Refining a helical minibinder against a DinB family protein

The target, a DinB family protein from Bacteroidota, possibly a single domain of it: MDNSHQQLLRNGATLLQDIHDLLTQLSDTSYAKPIPSLSMASLGEHVRHSLGFYECLLEVADGQVVDYDARKRDPLVETQVSQALTCTGNIQDQWHRLNVNKVVYLKHAHGLESTLSRELLNVSEHTLHHMALMSVALIELGLNHVVNDNFGIAPSTLANRQAIQKN

The starting binder, 87 residues long: MSEEYKIIVEEIEALIRAAERLYDELESEGFPSYDIEDIKFALKSLRRLRDDVKNGKKSSDIARMMAEYHAIFIQSFEDSFARNRGN

A model of the two together, with the target as the first chain:
Amino acid sequence: MDNSHQQLLRNGATLLQDIHDLLTQLSDTSYAKPIPSLSMASLGEHVRHSLGFYECLLEVADGQVVDYDARKRDPLVETQVSQALTCTGNIQDQWHRLNVNKVVYLKHAHGLESTLSRELLNVSEHTLHHMALMSVALIELGLNHVVNDNFGIAPSTLANRQAIQKN
Amino acid sequence: MSEEYKIIVEEIEALIRAAERLYDELESEGFPSYDIEDIKFALKSLRRLRDDVKNGKKSSDIARMMAEYHAIFIQSFEDSFARNRGN
Repeated sequence: MDNSHQQLLRNGATLLQDIHDLLTQLSDTSYAKPIPSLSMASLGEHVRHSLGFYECLLEVADGQVVDYDARKRDPLVETQVSQALTCTGNIQDQWHRLNVNKVVYLKHAHGLESTLSRELLNVSEHTLHHMALMSVALIELGLNHVVNDNFGIAPSTLANRQAIQKN
Repeated sequence: MSEEYKIIVEEIEALIRAAERLYDELESEGFPSYDIEDIKFALKSLRRLRDDVKNGKKSSDIARMMAEYHAIFIQSFEDSFARNRGN
């Protein structure tokens, strides 16, 4: 129980590290470029979007209400790799402080009760969805070499593939 | 259009149908706006990819790689959706 909830924290941290590693390989130009496969959105818009969900989880460390619709939309995080790296680092520094057993309430669902562990799973899955779409964009830009083959693939999916191969 | 391109288009159209089913289910169940937006975004991307392939604007190798990651997105979304409903 504690081990599975700690695994959710590790999984969320792994995705955040994957985003960090991608950012270190990008220029501001490639980061902010409108991309046809993303309906002219940029990689930066997808990174800012995902980091915003992570920030919503950190904000409930002091409160009990999760409001994903109140996500911060900092245009510098969206357009400057250095600002995205700073934002990512700030989240990474605080990630271990989350109490995954905390009861929270979802504003977008009229106060529906949840737990931080459930919302961590939801944010991680949402981030994975965007990472997969970013992989499509990286292929279109000729930059798919800057991420490994596991980028955008759920850690549980990767672990299952390894277990099947051993058995 | 070559047989290879016809096969790729058929694969992309299957992904579009899967995403359309997910969209309909999420909308009817009142799921959060961000899940609905993700599916709508993926649908736009898939439809553009299909059209680009049909119009000769994507090489077969690039189109296959792009379709593969859309399939990864769809599968991941289906898995998370099943967990959230079937718990």

The binder meets the target mainly with its second and third helices. The site has a histidine-rich centre (His46, His126, His129, His130), beside a largely hydrophobic helical stretch (Leu133, Val136, Ile139). Glu125 and Glu140 flank these, and a loop running from Pro36 to Ala41 forms one rim. All structures and effects on binding here come from a predictive model, and none is measured. Each design is compared with its parent, the best design so far.

The first design changes serine 76 to lysine and serine 80 to tryptophan. The predicted hold on the target is much looser. Binder Ser80 rests against target Glu125, and the tryptophan extends to Asn122, His126 and His129, while Lys76 only brushes the surface. Farther away, binder Lys58 loses its salt bridge to target Glu140, and binder Met66 leaves Val136 and Glu140. Added bulk at one end may lever the other end away.

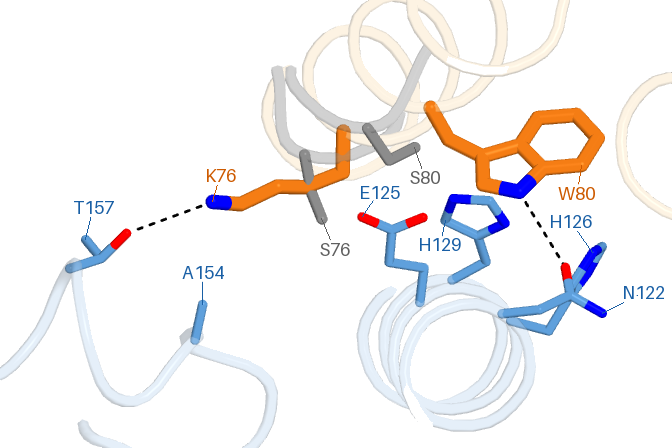
Serine 80 to tryptophan and serine 76 to lysine near target Asn122, Glu125, His126 and His129, with old side chains gray, new ones orange and target residues blue. The close-ups each come from a single predicted structure, whose polar contacts are dashed; only those that persist from model to model count as bonds in the text.

Once methionine 66 to proline is introduced, the binder is predicted to become far weaker. Met66 covers target Val136, Ile139 and Glu140, whereas the variant has no reliable placement. Proline lacks the amide hydrogen a helix needs, so it probably distorts the third helix.

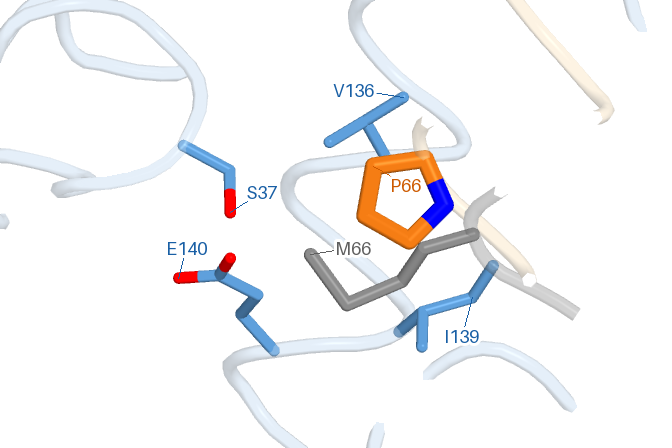
Methionine 66 to proline, with target Val136, Ile139 and Glu140.

If serine 45 to phenylalanine is introduced, the prediction is severe impairment. The serine hydrogen-bonds to the backbone of target Ser37, and with the ring there the model cannot settle on a complex. This spot against the rim loop likely needs something small and polar.

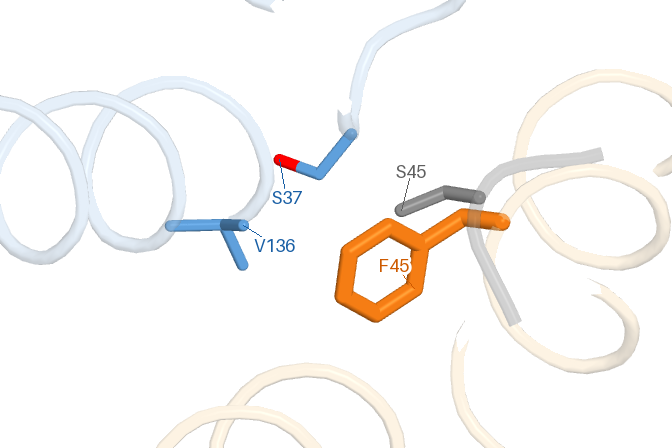
Serine 45 to phenylalanine, with target Ser37 and Val136.

With isoleucine 72 to valine and phenylalanine 73 to tyrosine, predicted affinity falls. Valine still touches target Ile153, and tyrosine keeps His129 and Leu133 while adding Ala132. Binder Met66 slips off target Glu140, but so little changes that the contacts do not explain the decline.

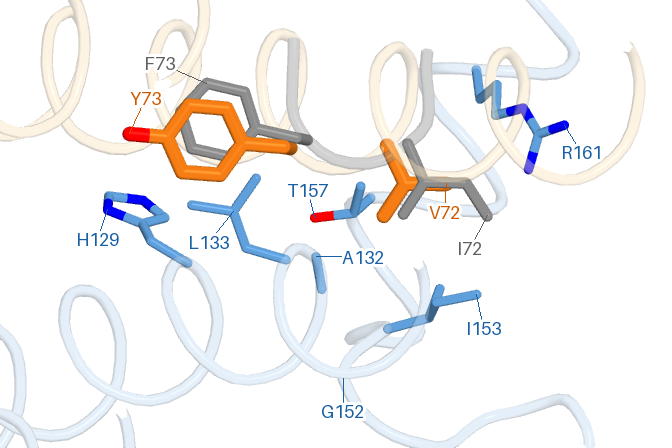
Phenylalanine 73 to tyrosine and isoleucine 72 to valine, with target His129, Ala132, Leu133 and Ile153.

The next design carries tyrosine 34 to valine, methionine 66 to valine, phenylalanine 77 to threonine and serine 80 to arginine; predicted binding is diminished. Val34 keeps target Phe53 and Tyr68 but loses His126, Val66 retains only Val136, and Thr77 gives up His129. Arg80 hydrogen-bonds to target His126, yet the binder shifts, and its Ile62 and Tyr69 leave target Ile139. Shrinking several large side chains together plausibly costs more than the new bonds repay.

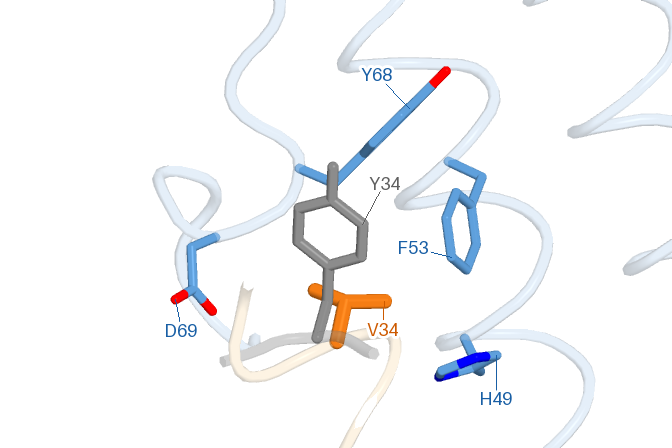
Tyrosine 34 to valine near target Phe53, Tyr68 and Asp69, with the old binder overlaid on the new pose.

The binder is next modified through alanine 42 to valine, serine 45 to lysine, methionine 65 to glutamine and phenylalanine 73 to alanine, and its computed affinity falls steeply. No dependable complex emerges. In the parent, Ala42 grazes target Leu133, Met65 lies against Ile139, and Phe73 covers His129 and Leu133. Lost hydrophobic surface could be responsible, as could crowding at position 45.

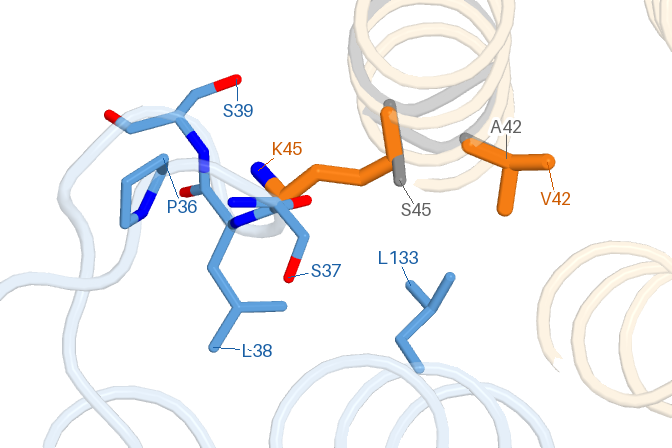
Serine 45 to lysine and alanine 42 to valine, overlaid on the earlier pose beside target Ser37, Leu38 and Leu133.

Changing lysine 58 to aspartate loosens the predicted hold. The salt bridge to target Glu140 disappears, and the aspartate finds no lasting partner. The binder shifts, and its Ser45 loses the bond to target Ser37. An acid presumably suits this position poorly because its natural partner is also an acid.

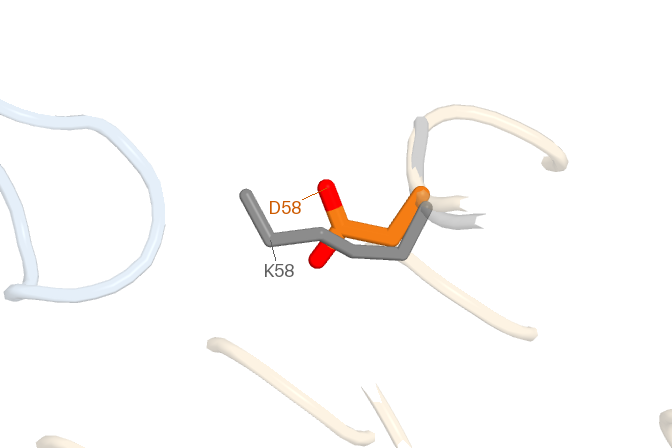
Lysine 58 to aspartate, with the old binder overlaid on the new pose.

Once tyrosine 34 to lysine and tyrosine 69 to leucine are introduced, the binder is expected to be much weaker. Its position on the target becomes uncertain. Binder Tyr34 normally nestles among target Phe53, Tyr68 and His126, an aromatic setting that lysine may fill poorly, while binder Tyr69 lies over Ser135 and Ile139. Either edit could be to blame.

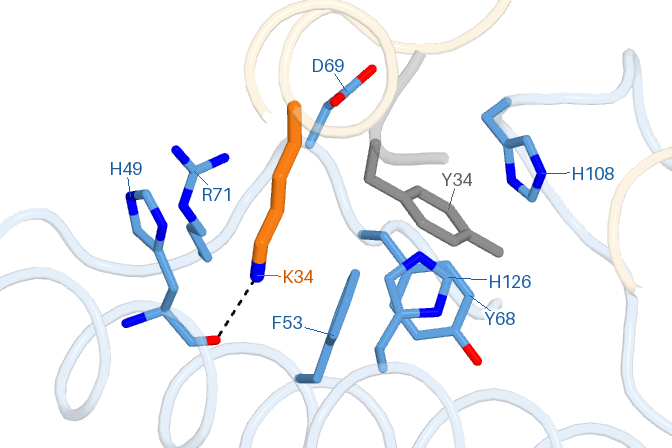
Tyrosine 34 to lysine, with target Phe53, Tyr68 and His126.

If isoleucine 62 to valine is introduced, the prediction is a large improvement, and this design becomes the parent. Isoleucine sits against target Ile139, which the shorter valine only skims. Binder Ser33 gains a hydrogen bond to target Asp69, but that bond also appears in designs that fare worse. Trimming a methyl group may let the helix seat more comfortably, though the contacts do not account for so large a gain.

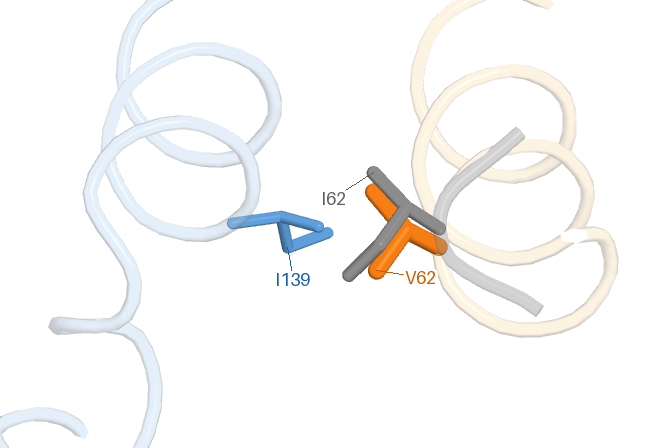
Isoleucine 62 to valine, with target Ile139.

With aspartate 38 to lysine, phenylalanine 41 to leucine, phenylalanine 77 to glutamate and arginine 83 to leucine, predicted affinity drops sharply. The model finds no convincing arrangement. In the parent, binder Asp38 hydrogen-bonds to target His126 and His130, and binder Phe41 fits among target Leu38, His46 and Leu133. Phe77 touches target His129, and Arg83 pairs with Glu125. Replacing them all probably strips too much from the interface, but their shares cannot be separated.

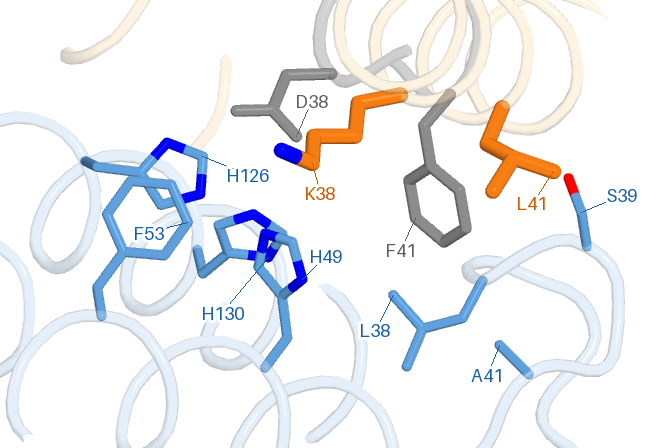
Aspartate 38 to lysine and phenylalanine 41 to leucine, overlaid on the earlier pose near target Leu38, His126 and His130.

The next design carries phenylalanine 73 to tyrosine alone; predicted binding is greatly diminished. The ring still meets target His129 and Leu133, but binder Tyr34 loses its contact with His126, and binder Asp38 no longer sits snugly against His130. A hydroxyl on this rigid ring may nudge the binder off the histidines, which could also explain the earlier design containing Tyr73.

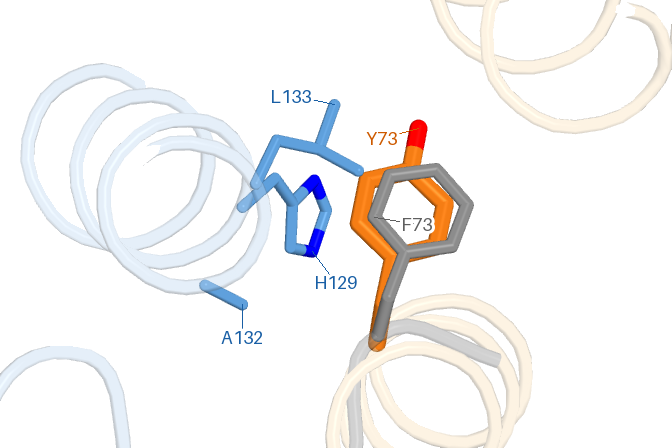
Phenylalanine 73 to tyrosine, with target His129, Ala132 and Leu133.

The binder is then modified through tyrosine 69 to arginine, phenylalanine 73 to glutamine, phenylalanine 77 to tyrosine and arginine 83 to tyrosine, and its predicted affinity holds steady, so the parent stays. Arg69 leaves target Ile139 and hydrogen-bonds to the backbone of Asp149 and Phe151. Gln73 and Tyr77 both maintain contact with target His129, while Tyr83 trades the Glu125 salt bridge for Leu121. Gains and losses may cancel. Flexible glutamine is tolerated at 73 in this company, so tyrosine's problem is more likely shape than polarity.

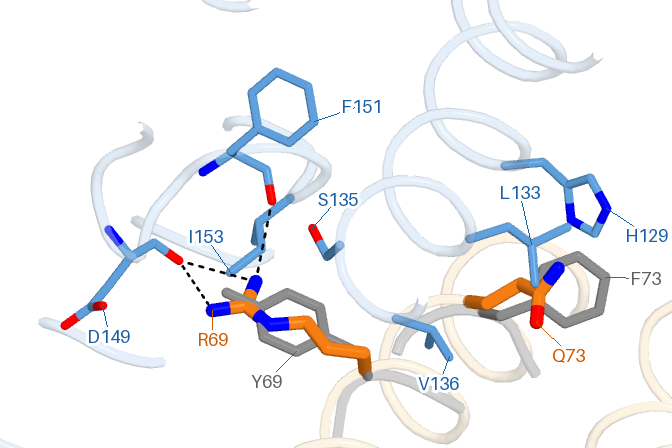
Tyrosine 69 to arginine and phenylalanine 73 to glutamine, with target His129, Leu133, Asp149 and Phe151.

Next come lysine 58 to tyrosine, glutamate 68 to aspartate, tyrosine 69 to arginine and glutamine 75 to glutamate. The predicted hold is tighter, and all four edits are carried forward. Binder positions 68 and 75, previously without steady partners, both form salt bridges to target Arg161. Arg69 again reaches the backbone of target Asp149 and Phe151, whose carbonyls would suit its hydrogen-bond donors. Tyr58 lies against target Glu140 and hydrogen-bonds to it, while binder Lys57 takes over the salt bridge. The added polar complementarity is a plausible cause, though no edit is tested alone.

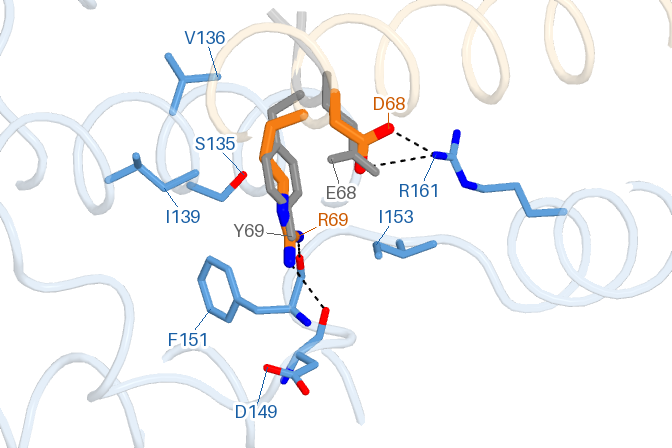
Tyrosine 69 to arginine and glutamate 68 to aspartate, with target Asp149, Phe151 and Arg161.

Once serine 33 to aspartate and arginine 69 to glutamine are introduced, the binder is predicted to weaken. Asp33 replaces a hydrogen bond to target Asp69 with a pairing of like charges. Gln69 rests on target Ser135, Val136 and Ile139 without arginine's backbone bonds, and binder Asp68 loses target Arg161. Both edits could contribute.

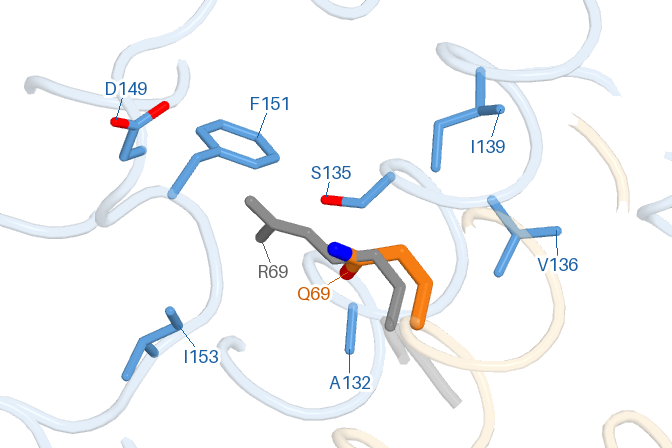
Arginine 69 to glutamine, with target Ser135, Val136, Ile139, Asp149 and Phe151.

If methionine 66 to isoleucine and histidine 70 to tyrosine are introduced, the prediction is improvement, and this design becomes the parent. Ile66 keeps target Ile139 and exchanges Val136 and Glu140 for Ser37. His70 touches only target Val136, whereas tyrosine also covers Leu133 and hydrogen-bonds to the Ser37 backbone. Binder Ser45 switches from that backbone to target Ser39. Together the edits appear to tie the hydrophobic stretch to the rim loop.

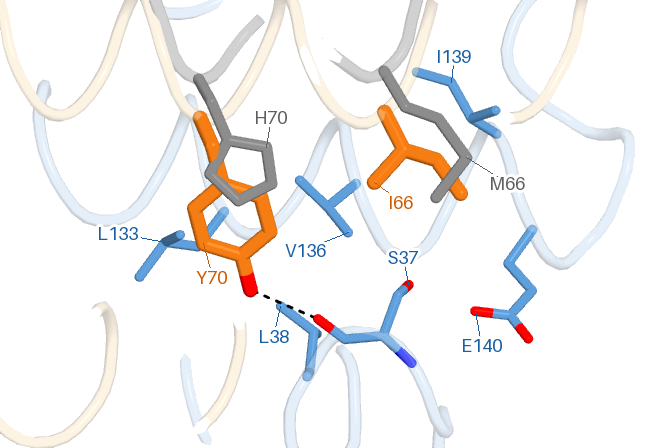
Methionine 66 to isoleucine and histidine 70 to tyrosine, with target Ser37, Leu133, Val136 and Ile139.

With isoleucine 66 to tyrosine, modelled affinity falls. The ring adds target Val136 and Glu140, but binder Tyr58 loses its hydrogen bond to Glu140, binder Tyr34 its bond to Asn122, and binder Lys57 its contact with Pro36. The bulkier residue seems to gain surface at the expense of other interactions.

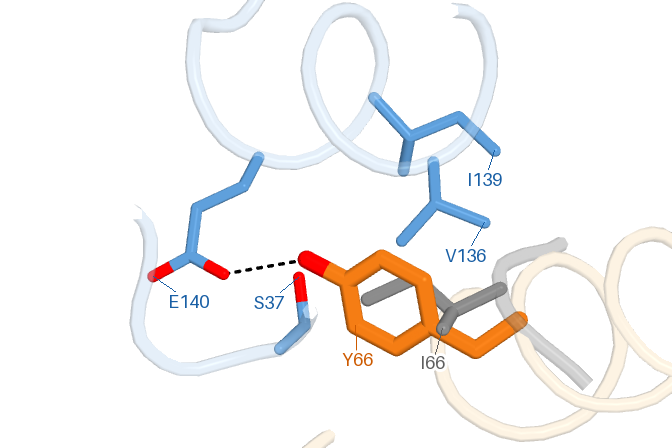
Isoleucine 66 to tyrosine, with target Ser37, Val136, Ile139 and Glu140.

Another design carries arginine 48 to asparagine and arginine 83 to leucine; predicted binding is preserved, and neither edit is kept. Arg48 hydrogen-bonds to the backbone of target Pro36 and leans on Pro36 and Met40, whereas asparagine merely grazes Ser39. Leu83 gives up the salt bridge to target Glu125. These interactions probably add little because they lie at the edge, where water competes.

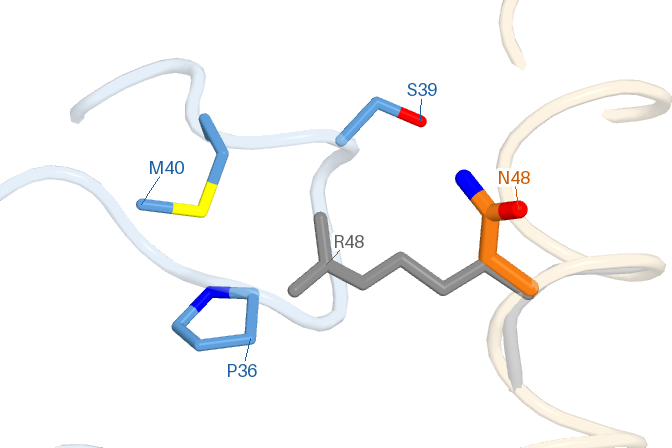
Arginine 48 to asparagine, with target Pro36, Ser39 and Met40.

When the binder is modified through arginine 48 to methionine, its predicted affinity holds steady, and the parent is retained. Methionine settles against target Ser39 in place of Pro36 and Met40, and binder Asp79 loses a hydrogen bond to target Thr157. Position 48 again seems permissive.

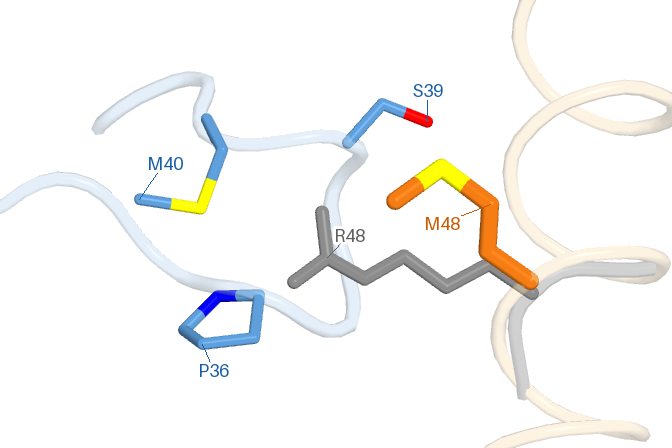
Arginine 48 to methionine, with target Pro36, Ser39 and Met40.

The best design overall thus carries Tyr58, Val62, Ile66, Asp68, Arg69, Tyr70 and Glu75. Its interface is modelled with confidence, and it is predicted to bind far better than the starting binder.

Its sequence: MSEEYKIIVEEIEALIRAAERLYDELESEGFPSYDIEDIKFALKSLRRLRDDVKNGKYSSDVARMIADRYAIFIESFEDSFARNRGN

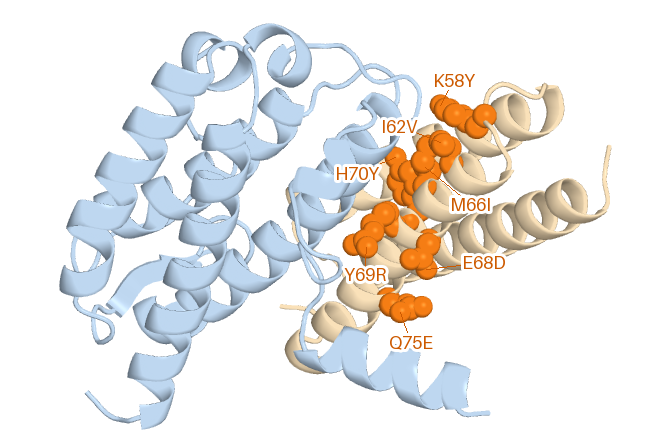
The final complex, with the target pale blue, the binder pale orange and side chains that differ from the start as orange spheres.

Against this target, the predictions favor keeping binder Tyr34, Asp38, Phe41, Phe73 and Phe77 around the histidine-rich centre, with aromatic rings for packing and the acid to hydrogen-bond to His126 and His130. Of these, only Phe73 is tested alone. Along the target's hydrophobic stretch they favor moderate aliphatic side chains, valine at binder position 62 and isoleucine at 66, with a tyrosine at 70 reaching the rim loop. Binder position 45 does best as a small hydrogen-bonding residue.

Around that core, the predictions favor a donor at binder position 58 for target Glu140, arginine at 69 for the backbone of Asp149 and Phe151, and acids at 68 and 75 for Arg161, although these arrive as a group. Binder positions 48 and 83 look forgiving. They argue against proline or tyrosine at 66, tyrosine at 73, bulk at 45 and perhaps 80, and acids facing the target's Glu140 or Asp69.